Substitutions at the interface of a nanobody and a bacterial target

The starting design is a 116-residue nanobody (VHH) that sits mainly against the β-strands of its target, a pyridoxamine 5'-phosphate oxidase N-terminal domain-containing protein from Actinomycetota. All structures and outcomes here are computed rather than measured, and real binding may differ.

Target sequence: MWIIVDGGQVVFNTGRDTPKGRALARDSRVVICVDDPHPPYSFVQVQGVASLTDDSPELLDIATRIARRYMGAERAEEFGRRNAVPGELVVRVRPTKVIAGFDISG

Starting design: EVQLVESGGGLVQAGGSLRLSCAASGSIGSIWIMGWYRQAPGKQRVVVASILSDGTALYSNSVKGRFTISRDNAKNTVYLQMNSLKPEDTAVYYCWLLTVYFRAYWGQGTQVTVSS

Backbone model:
Amino acid sequence: MWIIVDGGQVVFNTGRDTPKGRALARDSRVVICVDDPHPPYSFVQVQGVASLTDDSPELLDIATRIARRYMGAERAEEFGRRNAVPGELVVRVRPTKVIAGFDISG
Amino acid sequence: EVQLVESGGGLVQAGGSLRLSCAASGSIGSIWIMGWYRQAPGKQRVVVASILSDGTALYSNSVKGRFTISRDNAKNTVYLQMNSLKPEDTAVYYCWLLTVYFRAYWGQGTQVTVSS
């Protein structure tokens, strides 16, 4: 899943009519897990509350910023426009608990 | 190279106060979350408090109302004001931070001992 950090929030987009989009509409509680596959194999779990917005200018801005992180500056606008389609929502997760650690054996 | 330097630990009587500090230096990039974990003898390391780049503070239930976390973004420094200390707060306290790219860094730890 492609994500960015914006201020204090984790931000991504998802389709309204996907399993994830429908689940978030029913229950705003979210857990985001990120692992570092390199030693010392750190992990981060962010628990939070999602808010969903259906706003075309914000969607284009967020999708472009996400694309910049994963595809680079040259492809950001192309992929931003490709991904900022009708039916996509911006999801903002406000953290309520953050757990971080690493494998001490490794 | 990233370094986290902790200070402020020590021995204090129950009911007393301590202030921990942790300064981060090096090629860190943008820091999203700074915080404190603690590890009591024979126990696992657990979260104490975290503070996000927008100033939002998160506390474990065991310290809520007694501890206050704050940060100075210009100095990449996090603070933990610990009031109304109890013997149960005795632990090694670890500073940590998380970048916007989800890279985590940990300090060496500082001992806090609360005598009854």

Numbering is sequential along each chain and follows no antibody scheme. In the binder's CDR1, Trp32 rests on target Val5, Val10 and Val46. CDR2 meets the target's Gly7–Gly8 loop, Pro95 and Thr96, while CDR3 covers strand residues and reaches target Arg69 in a helix. The framework also takes part, with binder Tyr37 and Trp106 lying near target Ala100.

1. L52Y is predicted to weaken binding, so the starting design remains the running best. In CDR2, Leu52 lies against target Gly8 and Pro95. Tyrosine keeps Pro95 but exchanges Gly8 for target Val98, suggesting that the ring is too bulky to settle beside the glycine loop.

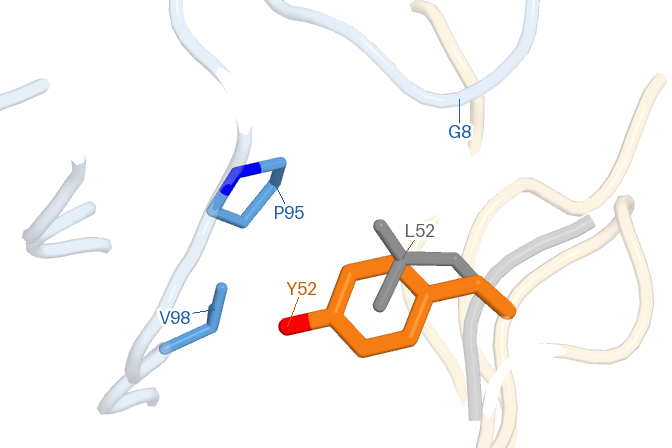
L52Y, with the old side chain in gray, the new one in orange, and target Gly8, Pro95 and Val98 in blue. The close-ups each come from a single predicted structure, whose polar contacts are dashed; only those that persist from model to model count as bonds in the text.

2. L98V/Y101W, in CDR3, is favored by the calculation and becomes the running best. Binder position 98 still touches target Val44, and position 101 still lies on target Arg69, where an indole offers the arginine a broader aromatic face. New hydrogen bonds join binder Trp32 to the backbone of target Gly8, and the backbone of binder Val100 to Arg69. This variant alone cannot separate the two substitutions.

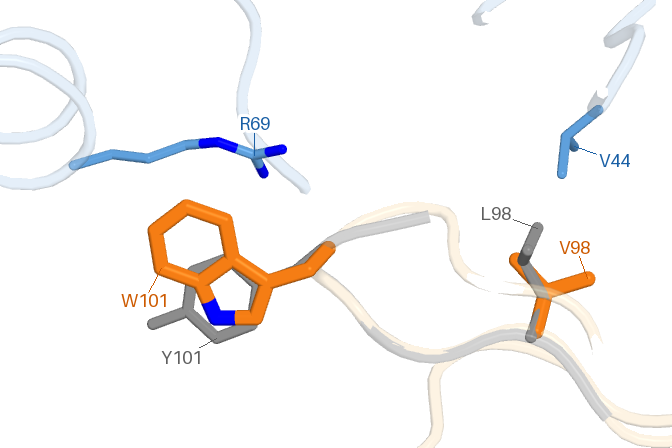
L98V/Y101W beside target Val44 and Arg69.

3. With I33L/F102L/A104L, predicted affinity increases, and all three substitutions are carried forward. In CDR3, Ala104 hardly reaches the target, whereas Leu104 rests on target Ser42, Phe43 and Val44. Binder Leu102 keeps target Ile3 and Val34 but gives up Val5, Val10 and Arg69, and in CDR1 residue 33 leaves target Val98 and only grazes Val46. Binder Val47 and Ser50 now meet target Val98. Better nonpolar coverage of the strands is a plausible cause, although no single substitution can be credited.

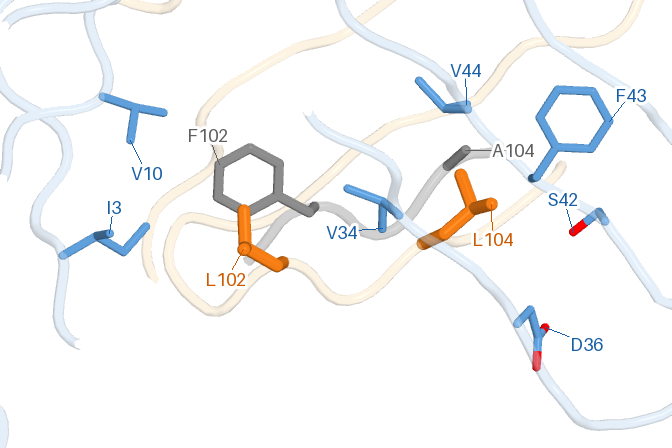
F102L and A104L among target Ile3, Val10, Val34, Ser42, Phe43 and Val44.

4. The reversion V98L leaves predicted binding about the same, and the running best keeps valine. Binder Val98 touches target Val34 and Val44, while leucine retains only Val34, with contacts added elsewhere by binder Leu33 and Asp54. Either aliphatic residue seems to serve, which points tentatively to Y101W as the useful change in variant 2.

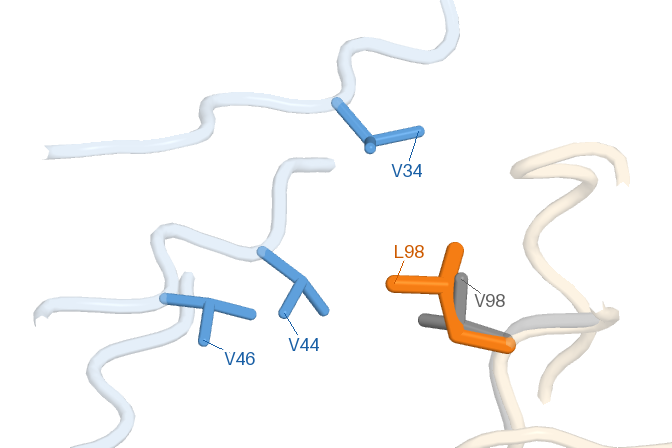
V98L with target Val34, Val44 and Val46.

5. L58G/W101S/L104F is predicted to bind much more weakly and is set aside. In CDR2, glycine loses the hold of Leu58 on target Pro95 and Thr96. Serine scarcely reaches target Arg69, where Trp101 covers both Arg69 and Tyr70. Binder Phe104 leaves target Phe43 and spreads to Val34, Asp35 and Asp36, and the nanobody shifts. Both the lost packing and the larger ring may contribute.

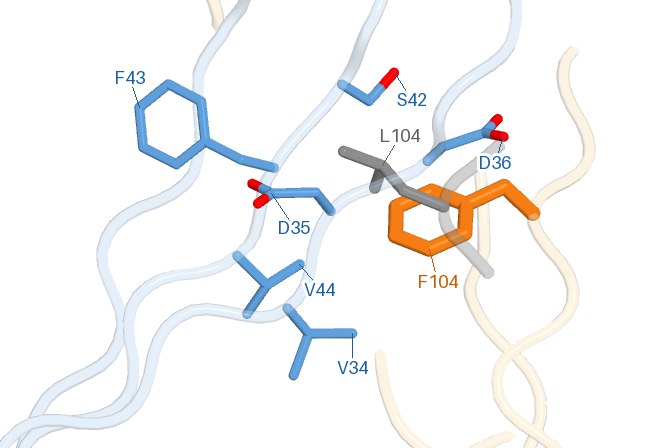
L104F against target Val34, Asp35, Asp36, Ser42, Phe43 and Val44.

6. D54N/L58D/W101L is strongly disfavored by the calculation and is not kept. In CDR2, Asn54 replaces packing on target Gly7 with a hydrogen bond to its backbone. However, binder Asp58 loses target Pro95 and only brushes Thr96, and Leu101 holds target Arg69 without Tyr70. As in variant 5, positions 58 and 101 lose nonpolar surface together, so either or both may be responsible.

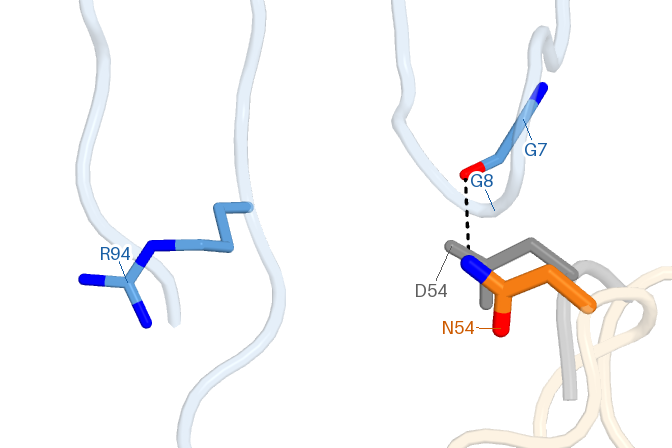
D54N near target Gly7, Gly8 and Arg94.

7. Predicted binding is far weaker for the CDR2 pair S50Q/T56R, leaving the running best unchanged. Gln50 keeps serine's contact with target Val98 and adds a hydrogen bond to its backbone. Where Thr56 just reaches target Arg94, Arg56 lies against it and bonds to the backbone of target Pro95. The binder moves, and its Val47 loses target Val98 and Ala100. Repulsion between the arginines, or the displacement, may outweigh the new bonds.

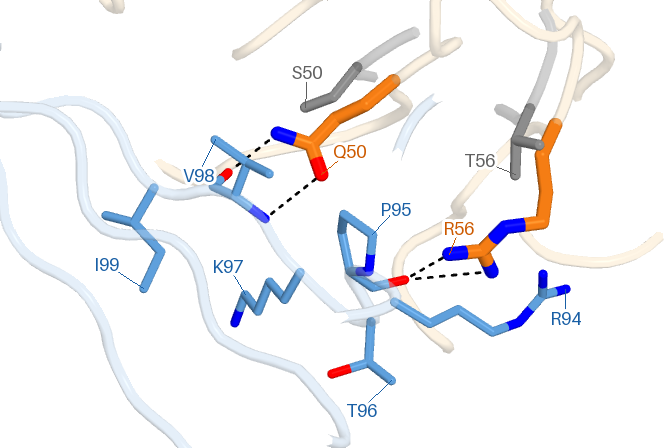
S50Q/T56R along the target segment from Arg94 to Ile99.

8. L52E sharply decreases predicted affinity and is discarded. Glutamate touches target Gly8 and Pro95 just as leucine does, but Gly8 loses its packing with binder Trp32 and its hydrogen bond with Ser53. The likely cost is a carboxylate partly withdrawn from water, with no positive partner among its contacts.

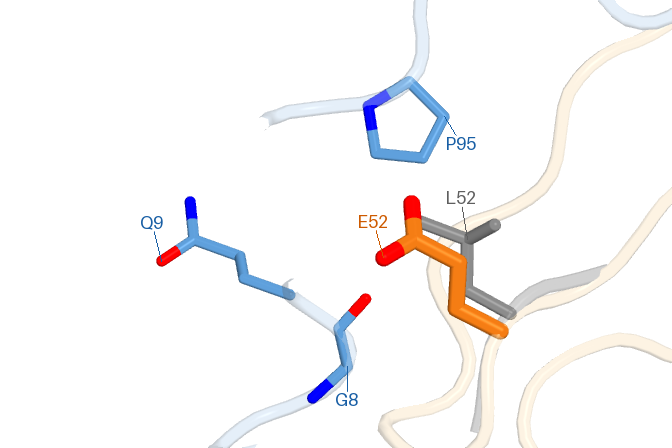
L52E beside target Gly8, Gln9 and Pro95.

9. V98P is predicted to bind more weakly, so valine stays. Proline loses target Val44 and makes only marginal contact with Val34. The nanobody shifts, with its Trp32 leaving target Gly8 and meeting Ile3 and Arg69. Proline restricts the backbone and lacks an amide hydrogen, so it may alter how CDR3 emerges from the framework.

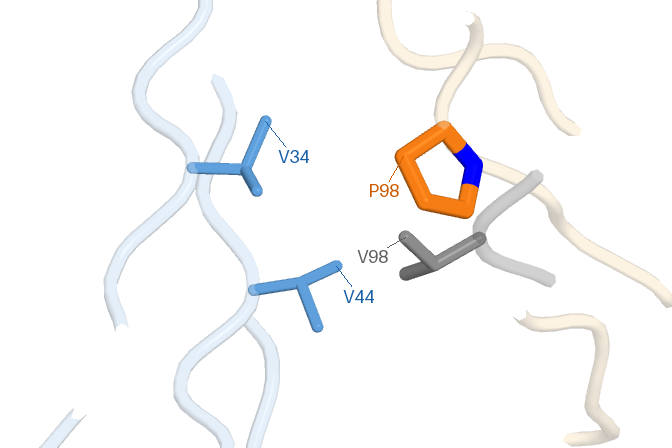
V98P with target Val34 and Val44.

10. L52V is predicted to strengthen binding and joins the running best. Valine keeps leucine's contacts with target Gly8 and Pro95. Although binder Ser53 loses its hydrogen bond to Gly8, binder Trp32, Leu33 and Asp54 gain packing on target Pro95, Val46 and Gly8, respectively. Taken with the tyrosine and glutamate variants, this suggests that a compact nonpolar side chain lets neighboring residues approach more closely.

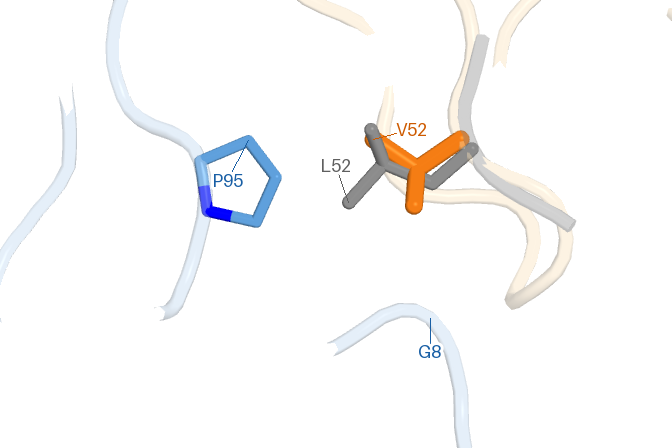
L52V against target Gly8 and Pro95.

11. The calculation disfavors L102W, and leucine is retained. In the running best, binder Leu102 rests on target Val34, and tryptophan extends this to Ile3 and Val10. Framework contacts rearrange, however: binder Tyr37 loses target Ala100, while target Phe102 loses its packing with binder Tyr94 and its hydrogen bond with Arg45. A large ring may gain local contact at the expense of the overall fit.

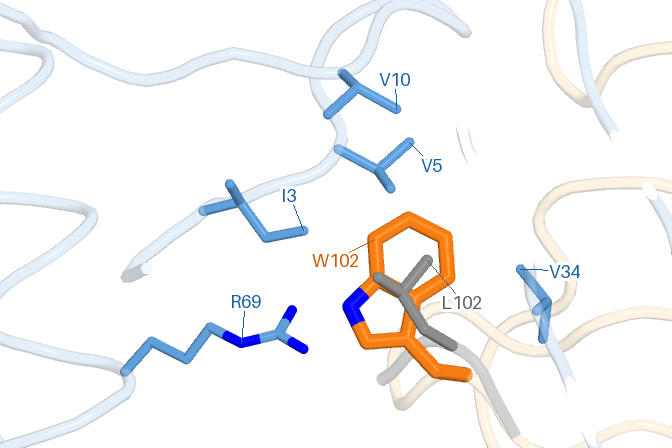
L102W among target Ile3, Val5, Val10, Val34 and Arg69.

12. Predicted affinity decreases with S53Y, which is not adopted. In CDR2, Ser53 lightly touches target Gly8, whereas tyrosine finds no stable partner and binder Asp54 loses its own contact with Gly8. The ring appears to disturb the loop while adding nothing to the interface.

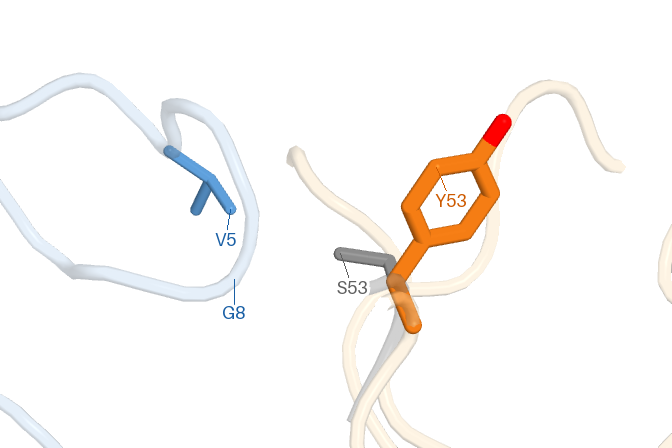
S53Y near target Val5 and Gly8.

13. L33R/D54P/R103H is predicted to weaken binding greatly and is dropped. Beforehand, binder Leu33 touches target Val46, Asp54 lies on target Gly7 and Gly8, and Arg103 in CDR3 grazes target Val34. The variant cannot be placed reliably, so no new contacts explain the result. A charge facing nonpolar surface and a proline constraining CDR2 are both possible causes.

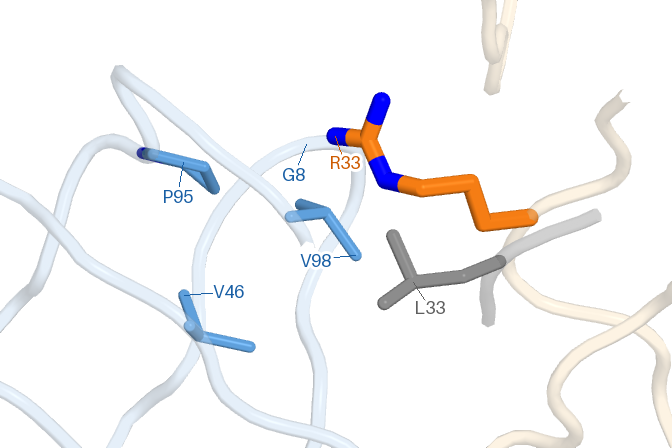
L33R with target Gly8, Val46, Pro95 and Val98.

14. L33P/L58M gives much weaker predicted binding, and both leucines remain. Binder Leu33 rests on target Val46, and Leu58 on target Pro95 and Thr96, but the variant's position is too uncertain to assign contacts. Proline in CDR1 is chemically the more drastic change, although its effect is not isolated.

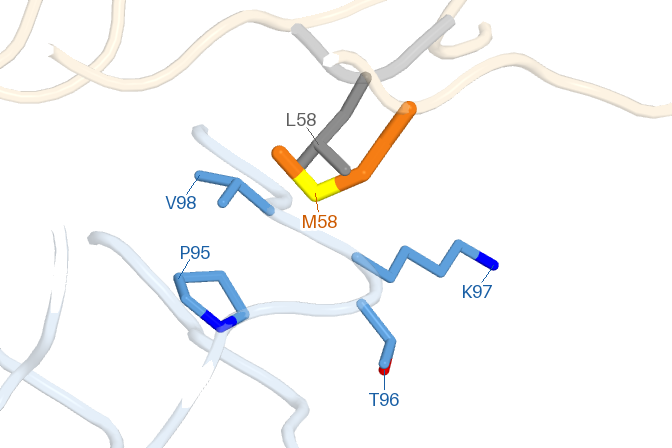
L58M beside target Pro95, Thr96, Lys97 and Val98.

15. L102Y is heavily disfavored by the calculation, so the running best stands. Tyrosine adds target Ile3 and Val5 to leucine's contact with Val34, yet binder Trp32, Leu33 and Tyr37 lose target Pro95, Val46 and Ala100, respectively. As with tryptophan, bulk seems to unsettle other contacts, and a hydroxyl among nonpolar residues could explain the larger penalty.

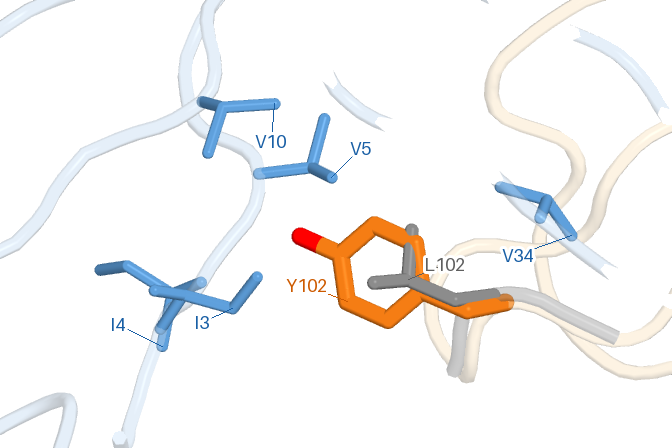
L102Y among target Ile3, Ile4, Val5, Val10 and Val34.

16. For D54S/V100I/L104E, predicted affinity decreases steeply, and none of the substitutions is kept. In the running best, Asp54 meets the target's glycine loop, Val100 touches target Val5 and bonds through its backbone to Arg69, and Leu104 covers target Ser42 to Val44. No dependable placement emerges for comparison. Glutamate on a largely nonpolar patch near target Asp36 is a reasonable suspect, but the other changes may also matter.

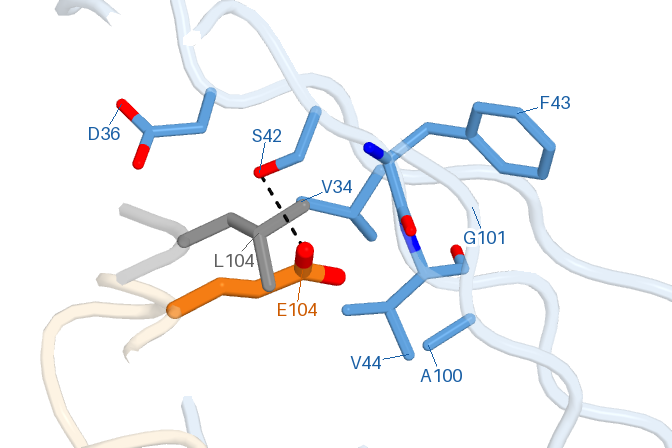
L104E with target Val34, Asp36, Ser42, Phe43 and Val44.

The best design overall is variant 10, which carries I33L/L52V/L98V/Y101W/F102L/A104L. It is predicted to bind far more tightly than the starting design, and its interface is modelled with confidence.

Final design: EVQLVESGGGLVQAGGSLRLSCAASGSIGSIWLMGWYRQAPGKQRVVVASIVSDGTALYSNSVKGRFTISRDNAKNTVYLQMNSLKPEDTAVYYCWLVTVWLRLYWGQGTQVTVSS

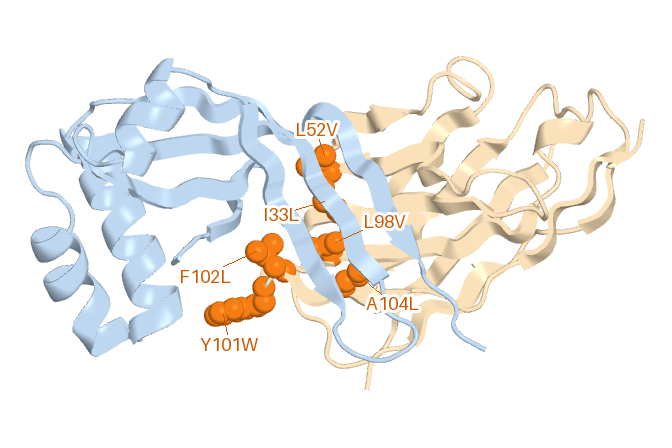
The final complex, with the target in pale blue, the binder in pale orange and side chains that differ from the start as orange spheres.

Against this target, the predictions favor closely fitted nonpolar packing across the strands. Binder Trp32 covers target Val5, Val10 and Val46, while binder Tyr37, Val47, Trp96 and Trp106 line the target strand from Val98 to Phe102, although none of these binder residues is varied. Single substitutions support valine at binder position 52, valine or leucine at 98, and leucine over tryptophan or tyrosine at 102. Combined substitutions suggest, less directly, leucine at 33, 58 and 104, and tryptophan at 101 against target Arg69 and Tyr70.

The predictions disfavor bulky rings at binder positions 52, 53 and 102, a negative charge at 52, and proline at 98. With less certainty, they also argue against charges at 33, 58 and 104, proline at 33, and an arginine facing target Arg94. Added local contacts tend not to improve predicted binding when they displace the rest of the interface.